Target, the putative type IV secretion system lipoprotein VirB7 from Pasteurellaceae: MKKRIFFLFLTALLSACSATVPNIVNTTKPILNMEATLVPLLNVEVNERAAWVENKTDKPVSFSYALFWYDKNGVTQLEPAKFMQMQLNQRQKATIEITPPTAESVNYRLYLRAK

Starting design, a 94-residue minibinder: NRILRRLRRQFEQYLKTLFEEGDEKAEKFTKWFDKEFDKFEKEFEKGGVSEKDFDELIEEFVAAIKEHVPENLHEIVEVFKEDMKRDFRVLARQ

A model of the two together, with the target as the first chain:
Amino acid sequence: MKKRIFFLFLTALLSACSATVPNIVNTTKPILNMEATLVPLLNVEVNERAAWVENKTDKPVSFSYALFWYDKNGVTQLEPAKFMQMQLNQRQKATIEITPPTAESVNYRLYLRAK
Amino acid sequence: NRILRRLRRQFEQYLKTLFEEGDEKAEKFTKWFDKEFDKFEKEFEKGGVSEKDFDELIEEFVAAIKEHVPENLHEIVEVFKEDMKRDFRVLARQ
């Protein structure tokens, strides 16, 4: 009897605490995925407003990228992910502007691939 | 069912990401997925299938897709798999 009552009180406290706990999509940084073949070729940094890509080699590098969006519960958004093509000349830097496609889109994944 | 209709659209978008426009393999995967997803949806509405059954269905599709895409796409296909599984669990529990 006392253990069941204590458990119920503990459950209620956890519910109150969960109201203040950030969900998994409210992290400090967006998610970066980069194909292994690009890792020696590119430096990439991401935040909620932009991604910066640098060709760290002395030759042109071609790649494509796509954005995948998630809501506050971590649910994938249905906005179409389209691969955008990019080529950077030697040592060239570029900025990818990051604009949420909807108000529900609160976090993103940037995926870069060699093709 | 709203949840499963949403997940069906999500899978179709993944196929468009993985395959070029007009690719016959993407059309075959779409037809196969639609058929199996209809069966799953029917059983889901009866309470006859679980989250584990959805996981197994998605695992089967992903395994087949990986045989038909270049290896450099396998990592993103695994991401799609995990996103589909998580999305079903989150939406079904609401």

The site combined strand residues of the target, including Phe68, Tyr70, Arg109, Tyr111 and Arg113, with a loop carrying Gly74, Val75, Thr76 and Leu78. Binder helix 1 lay mainly against the target's Leu78, while helix 4 crossed the strands and reached the loop. Every structure and binding outcome described here was computed, not measured.

## Round 1: Y14L/Q94N

The binder's Tyr14, in helix 1, only grazed target Thr76, and its terminal Gln94 grazed target Asn73. With both replaced, predicted affinity was lower. Neither new residue held a contact, and the binder shifted, gaining packing on target Ile24 but losing some on Val75, Thr76 and Leu78. Loosening that loop may have been the cost.

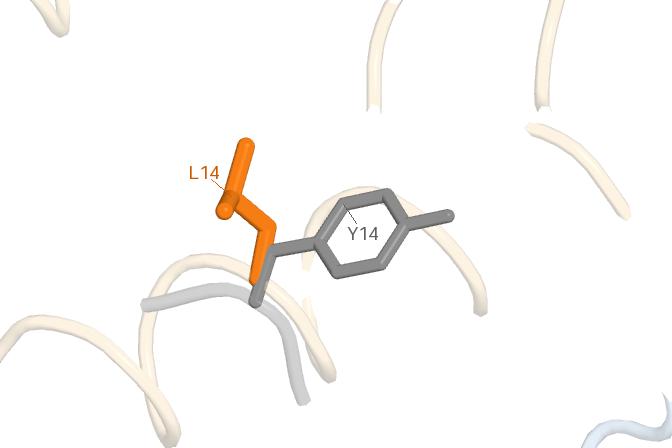
Y14L, with the old binder overlaid on the new pose and no target residue near enough to draw; close-ups show old side chains gray, new ones orange and target residues blue. Here and below, any dashes link polar atoms that lie close in one sampled model; the discussion ignores those that don't recur across predictions.

## Round 2: R6I/V79W

In helix 1, Arg6 packed on target Leu78 and hydrogen-bonded to the Thr76 backbone; in helix 4, Val79 rested on target Arg109. The pair of edits was predicted to be deleterious. Trp79 spread over the target's Asn33, Phe68, Arg109 and Tyr111, but Ile6 hardly reached Leu78 and had no side-chain donor for the hydrogen bond. Either that loss or the tryptophan's bulk could have been responsible.

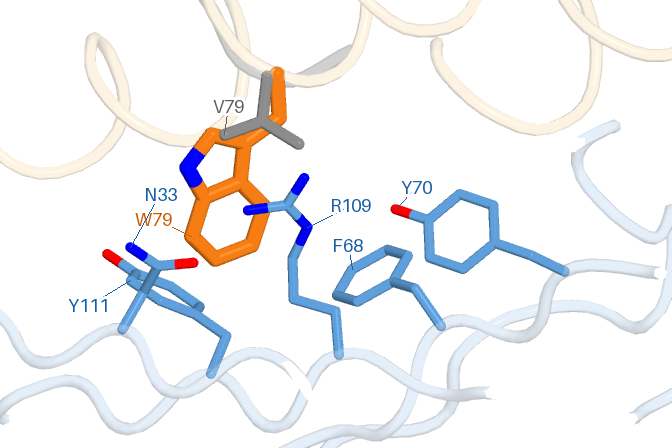
V79W with target Asn33, Phe68, Tyr70, Arg109 and Tyr111.

## Round 3: I76Y

Ile76 of helix 4 sat against the target's aromatic Phe68 and Tyr111. Tyrosine here gave lower predicted affinity. It touched the same two rings, but binder Phe80 came off Phe68, and packing on target Leu78 and Arg113 also slipped. Binder Asp83 gained a salt bridge to target Arg109, though binder Arg86 approached that same positive charge. The larger, more polar ring probably fitted poorly.

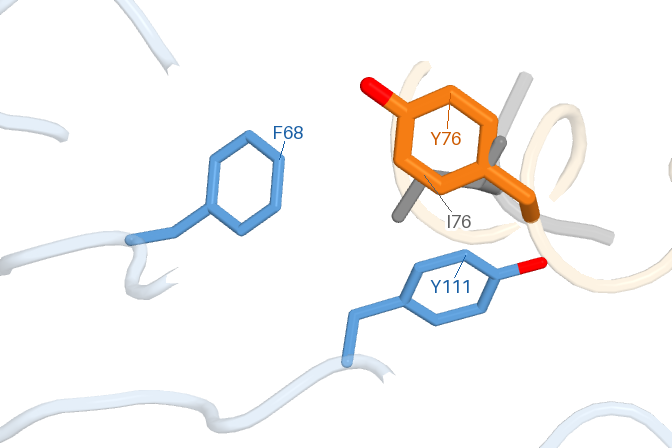
I76Y beside target Phe68 and Tyr111.

## Round 4: E20L

Glu20, in a binder loop, had no stable contact with the target. Changing it to leucine was predicted to be deleterious. Leu20 made no contact either, so the interface offered no explanation.

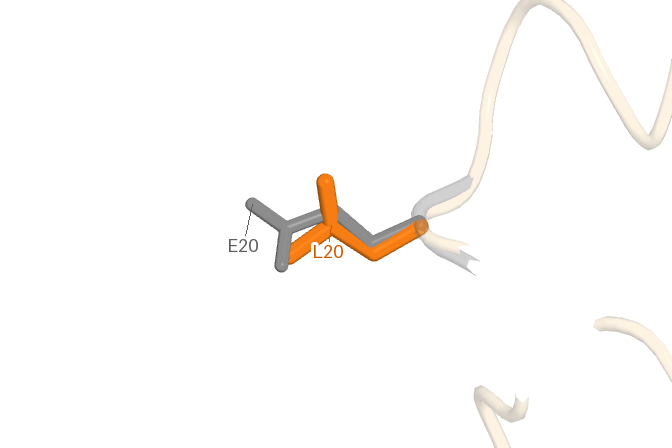
E20L, with the old binder overlaid on the new pose and no target residue within drawing range.

## Round 5: D87F/V90K

Both positions lay in helix 4. Asp87 packed on target Val75 and Thr76 and hydrogen-bonded to both the backbone and side chain of Thr76; Val90 also packed on Val75. Predicted affinity was far lower, and the binder could not be placed reliably. Phenylalanine cannot make those hydrogen bonds, and lysine brings charge to a hydrophobic contact, so either edit might have undone the fit.

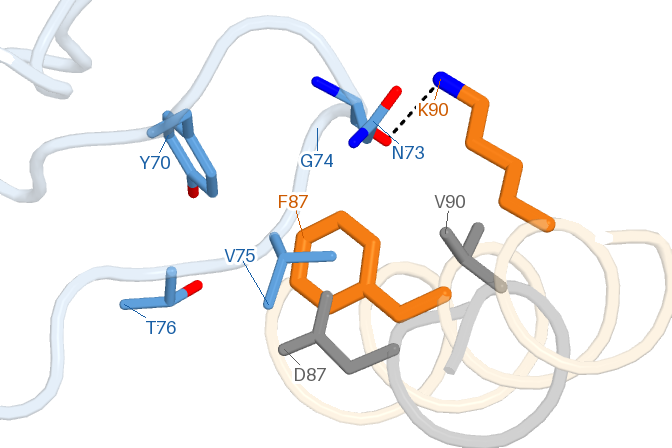
D87F/V90K with target Tyr70, Asn73, Gly74, Val75 and Thr76.

## Round 6: N72Q

Asn72 of helix 4 packed against target Glu35 and hydrogen-bonded to it. Lengthening it to glutamine was predicted to be neutral, and the edit was not kept. Gln72 merely brushed target Glu35 and Thr37, suggesting that the hydrogen bond contributed little.

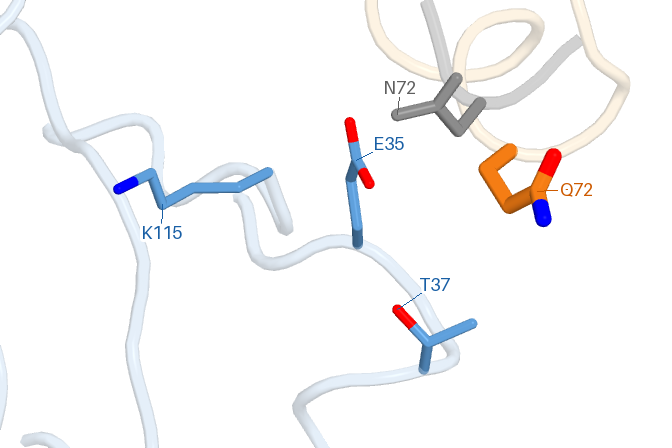
N72Q near target Glu35, Thr37 and Lys115.

## Round 7: R6Y/T17V

Both edits fell in helix 1, where Arg6 touched target Leu78 and the Thr76 backbone, and Thr17 packed on target Phe83. Predicted affinity was higher, and this variant became the working design. Tyr6 kept the hydrogen bond and packed on both Val75 and Leu78. Val17 touched target Phe68 as well as Phe83, and its backbone hydrogen-bonded to target Arg113, although binder Leu73 left that arginine. Both side chains plausibly suited their hydrophobic neighbours better, but their contributions could not be separated.

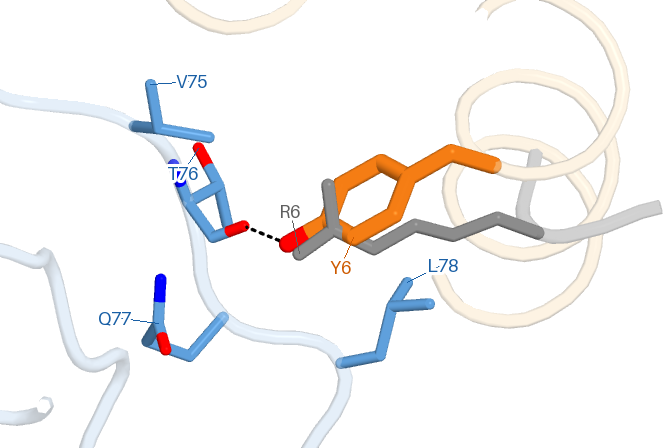
R6Y against target Val75, Thr76, Gln77 and Leu78.

## Round 8: D83S/V90Y

On helix 4, Asp83 packed on and hydrogen-bonded to target Tyr70, while Val90 touched target Val75. Together the edits were predicted to be deleterious. The binder took a different pose, with Ser83 hydrogen-bonded to target Glu35 and Tyr111, and Tyr90 on target Ala36 and Thr37. The original pair had apparently helped hold the helix in register.

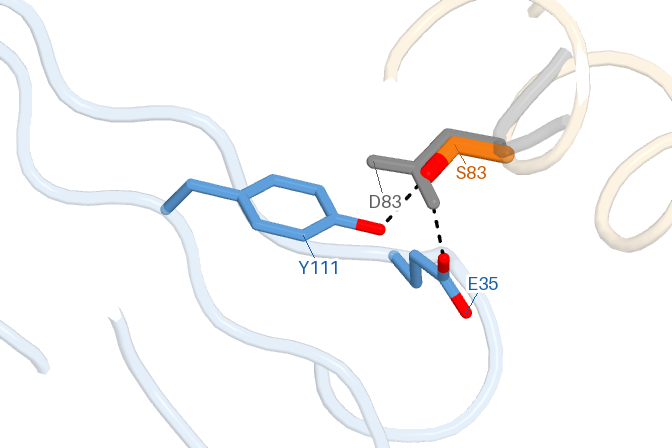
D83S with target Glu35 and Tyr111, the old binder overlaid on the new pose.

## Round 9: Y14S/D87Y

Binder Tyr14 lightly touched target Thr76, the residue that binder Asp87 held through hydrogen bonds. With serine and tyrosine in their places, predicted affinity fell sharply, and no trustworthy pose emerged. As in round 5, an aromatic ring had replaced Asp87, pointing to a need for a small polar group there, though neither round tested that edit alone.

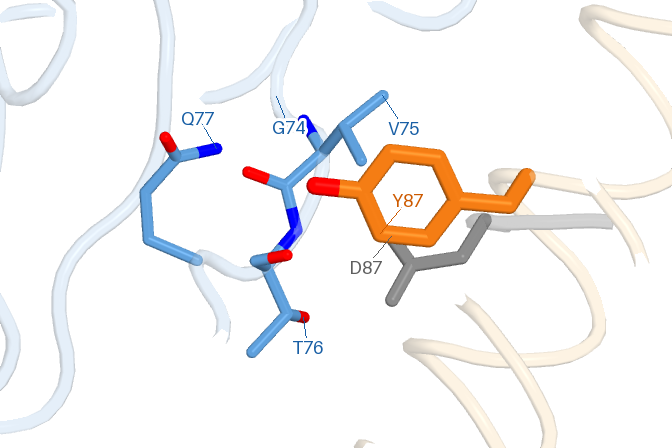
D87Y with target Gly74, Val75, Thr76 and Gln77, the variant overlaid on the earlier design's pose.

## Round 10: E75D/D87N

In helix 4, Glu75 skimmed target Asn33 and Met34, and Asp87 gripped target Val75 and Thr76. These conservative edits lowered predicted affinity. The pose shifted and Asp75 made no lasting contact. Asn87 kept the hydrogen bonds to Thr76 but packed only on Val75. The lost charge at 87 may have mattered, as may the shorter reach at 75.

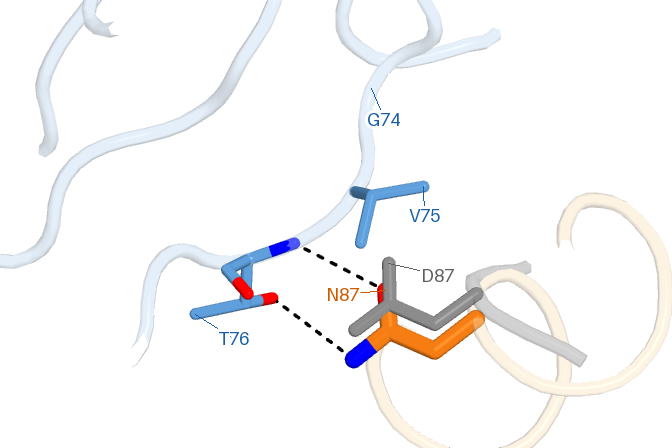
D87N beside target Gly74, Val75 and Thr76.

## Round 11: I76L

In the working design, binder Ile76 packed only on target Tyr111. Its isomer leucine was predicted to be beneficial and was carried forward. In a shifted pose, Leu76 reached the target's Phe68, Phe83 and Tyr111, with a backbone hydrogen bond to Tyr111. Binder Gln10, Val17 and Leu73 gained packing on target Leu78, Ala81 and Arg113, respectively, while Val17 let go of Phe68 and Arg113, and binder Asn72 lost its hydrogen bond. Branching farther from the backbone probably let leucine settle among the rings without tyrosine's bulk.

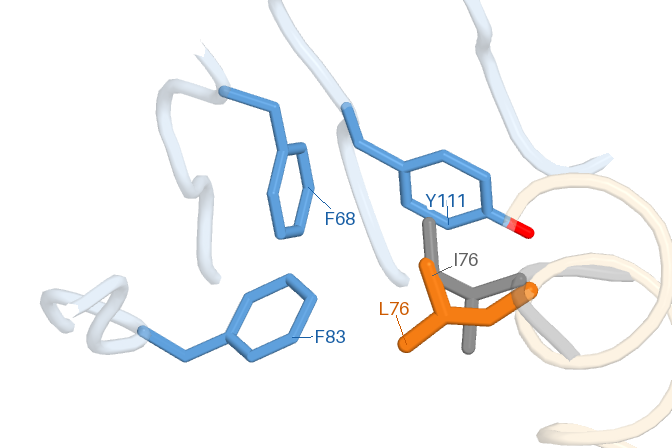
I76L among target Phe68, Phe83 and Tyr111, the old binder overlaid on the new pose.

## Round 12: V79W

Binder Val79 now packed on target Arg109 and Tyr111. Tryptophan, this time on its own, made predicted affinity much lower. Trp79 touched target Asn33 and Arg109 but not Tyr111, and binder Val17, Leu73 and Glu75 lost packing on target Ala81, Arg113 and Tyr111. The indole was probably too large for the helix to seat properly, consistent with round 2.

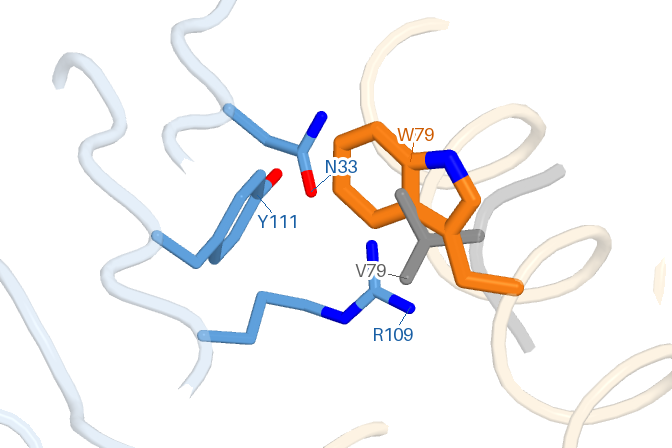
V79W with target Asn33, Arg109 and Tyr111.

## Round 13: E60R/A92M

Neither Glu60 in helix 3 nor Ala92 in helix 4 had a steady partner on the target. The edits were predicted to be neutral and were dropped. Both new residues also stayed out of contact, and binder Gln10 lost its packing on target Leu78 at no evident cost.

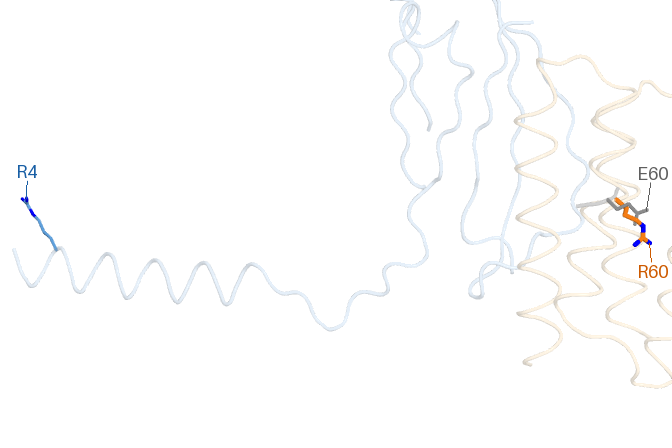
E60R with target Arg4.

## Round 14: Y6F/D83E

Binder Tyr6 packed on target Val75 and Leu78 and hydrogen-bonded to the Thr76 backbone. Binder Asp83 engaged target Tyr70 and now also formed a salt bridge with target Arg109. This variant had lower predicted affinity. Phe6 kept the packing but, lacking a hydroxyl, lost the hydrogen bond. Glu83 kept Tyr70 but lost the salt bridge, and binder Arg86 came close to the like-charged Arg109. Either polar loss could have accounted for the result.

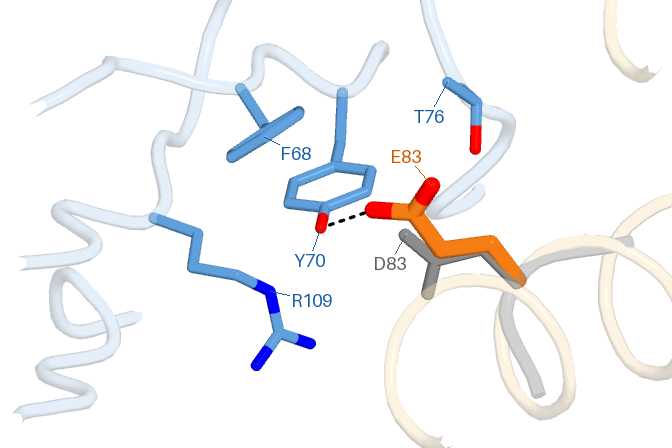
D83E with target Phe68, Tyr70, Thr76 and Arg109.

## Round 15: E36I

Glu36, in helix 2, did not engage the target. Isoleucine left predicted affinity about the same and was not adopted. It made no contact either, and binder Glu75 came off target Tyr111 without apparent penalty.

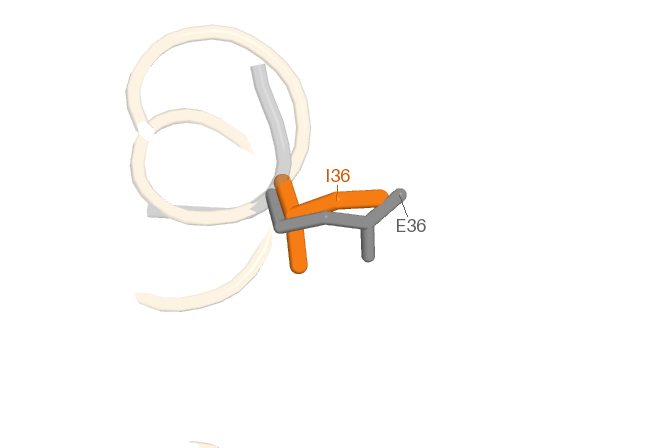
E36I, with the old binder overlaid on the new pose and no target residue close enough to show.

## Round 16: Y6S

Binder Tyr6 lay across target Val75 and Leu78, hydrogen-bonded to the Thr76 backbone. Shrinking it to serine was predicted to be deleterious. Ser6 only brushed Leu78. A hydroxyl alone seemed insufficient without a ring to supply reach and packing.

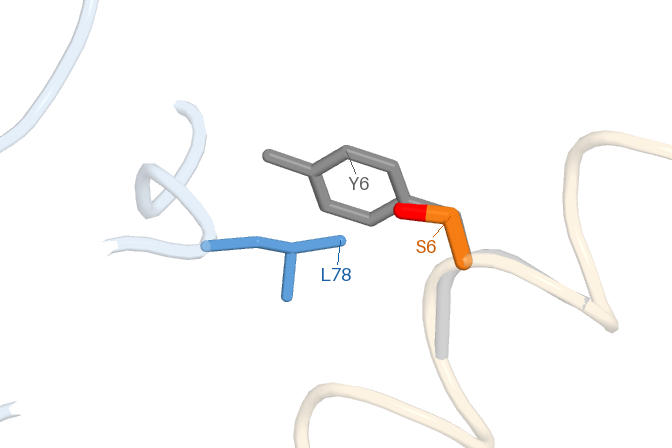
Y6S near target Leu78, the old binder overlaid on the new pose.

## Round 17: V49L

Val49 sat in a binder loop with no regular target contact. Leucine was predicted to be neutral and was set aside. It too stayed off the target, which probably explained the lack of effect.

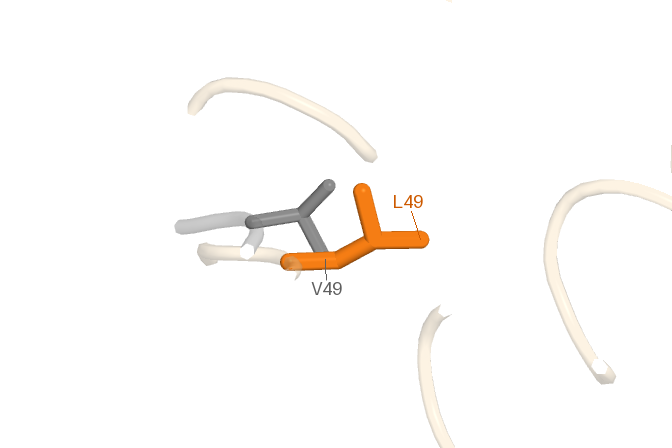
V49L, with no target residue near enough to draw.

## Round 18: R93S

Arg93, at the end of helix 4, held no persistent contact with the target. Predicted affinity was essentially unchanged with serine, and the working design stood. Ser93 likewise found no partner, so this position seemed to contribute little.

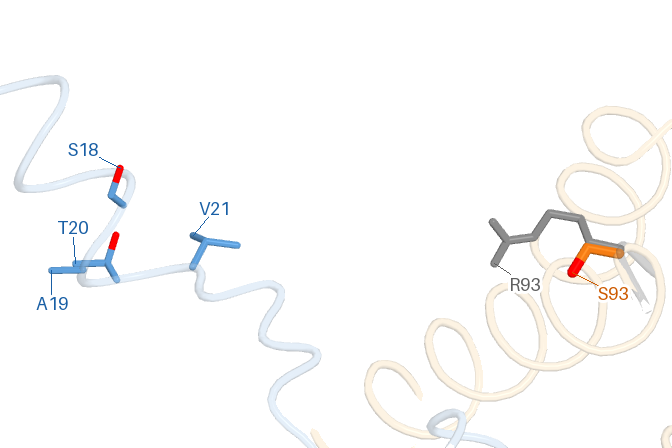
R93S with target Ser18, Ala19, Thr20 and Val21.

## What the target favors

The best design came from round 11 and carried R6Y/T17V/I76L. Its predicted affinity was higher than that of the start, and its interface was modelled with confidence.

Final sequence: NRILRYLRRQFEQYLKVLFEEGDEKAEKFTKWFDKEFDKFEKEFEKGGVSEKDFDELIEEFVAAIKEHVPENLHELVEVFKEDMKRDFRVLARQ

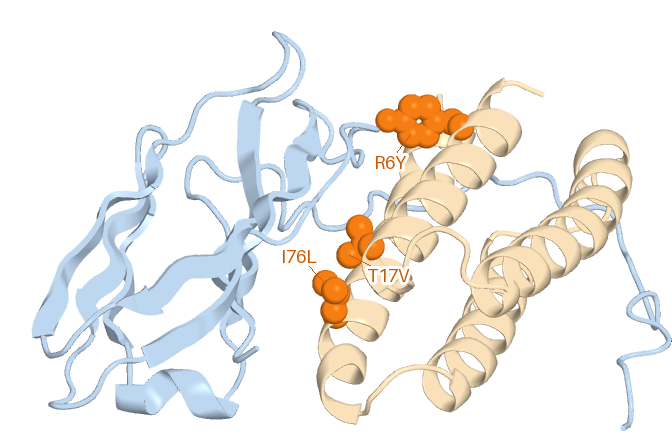
The final complex, with the target pale blue, the binder pale orange and side chains that differ from the start as orange spheres.

At the target's Val75–Leu78 loop, the predictions favored hydrophobic packing combined with hydrogen bonds to Thr76. Binder Tyr6 supplied both, as did Asp87. Binder Arg9, Gln10 and Gln13 covered Leu78, and Val90 and Leu91 covered Val75.

On the target's aromatic patch of Phe68, Phe83 and Tyr111, they favored modest aliphatic side chains at the edited binder positions: leucine at 76, valine at 79 and, with less certainty, valine at 17. Binder Phe80 added packing on Phe68. Beside this patch, a short acid at binder position 83 served both target Tyr70 and Arg109.

The predictions disfavored tyrosine at binder position 76, tryptophan at 79 and serine at 6. They also argued against replacing Asp83 or Asp87, especially with a ring at 87, though those edits were only tried in pairs. Edits away from the interface brought no predicted gain, and E20L showed that they could still carry a cost.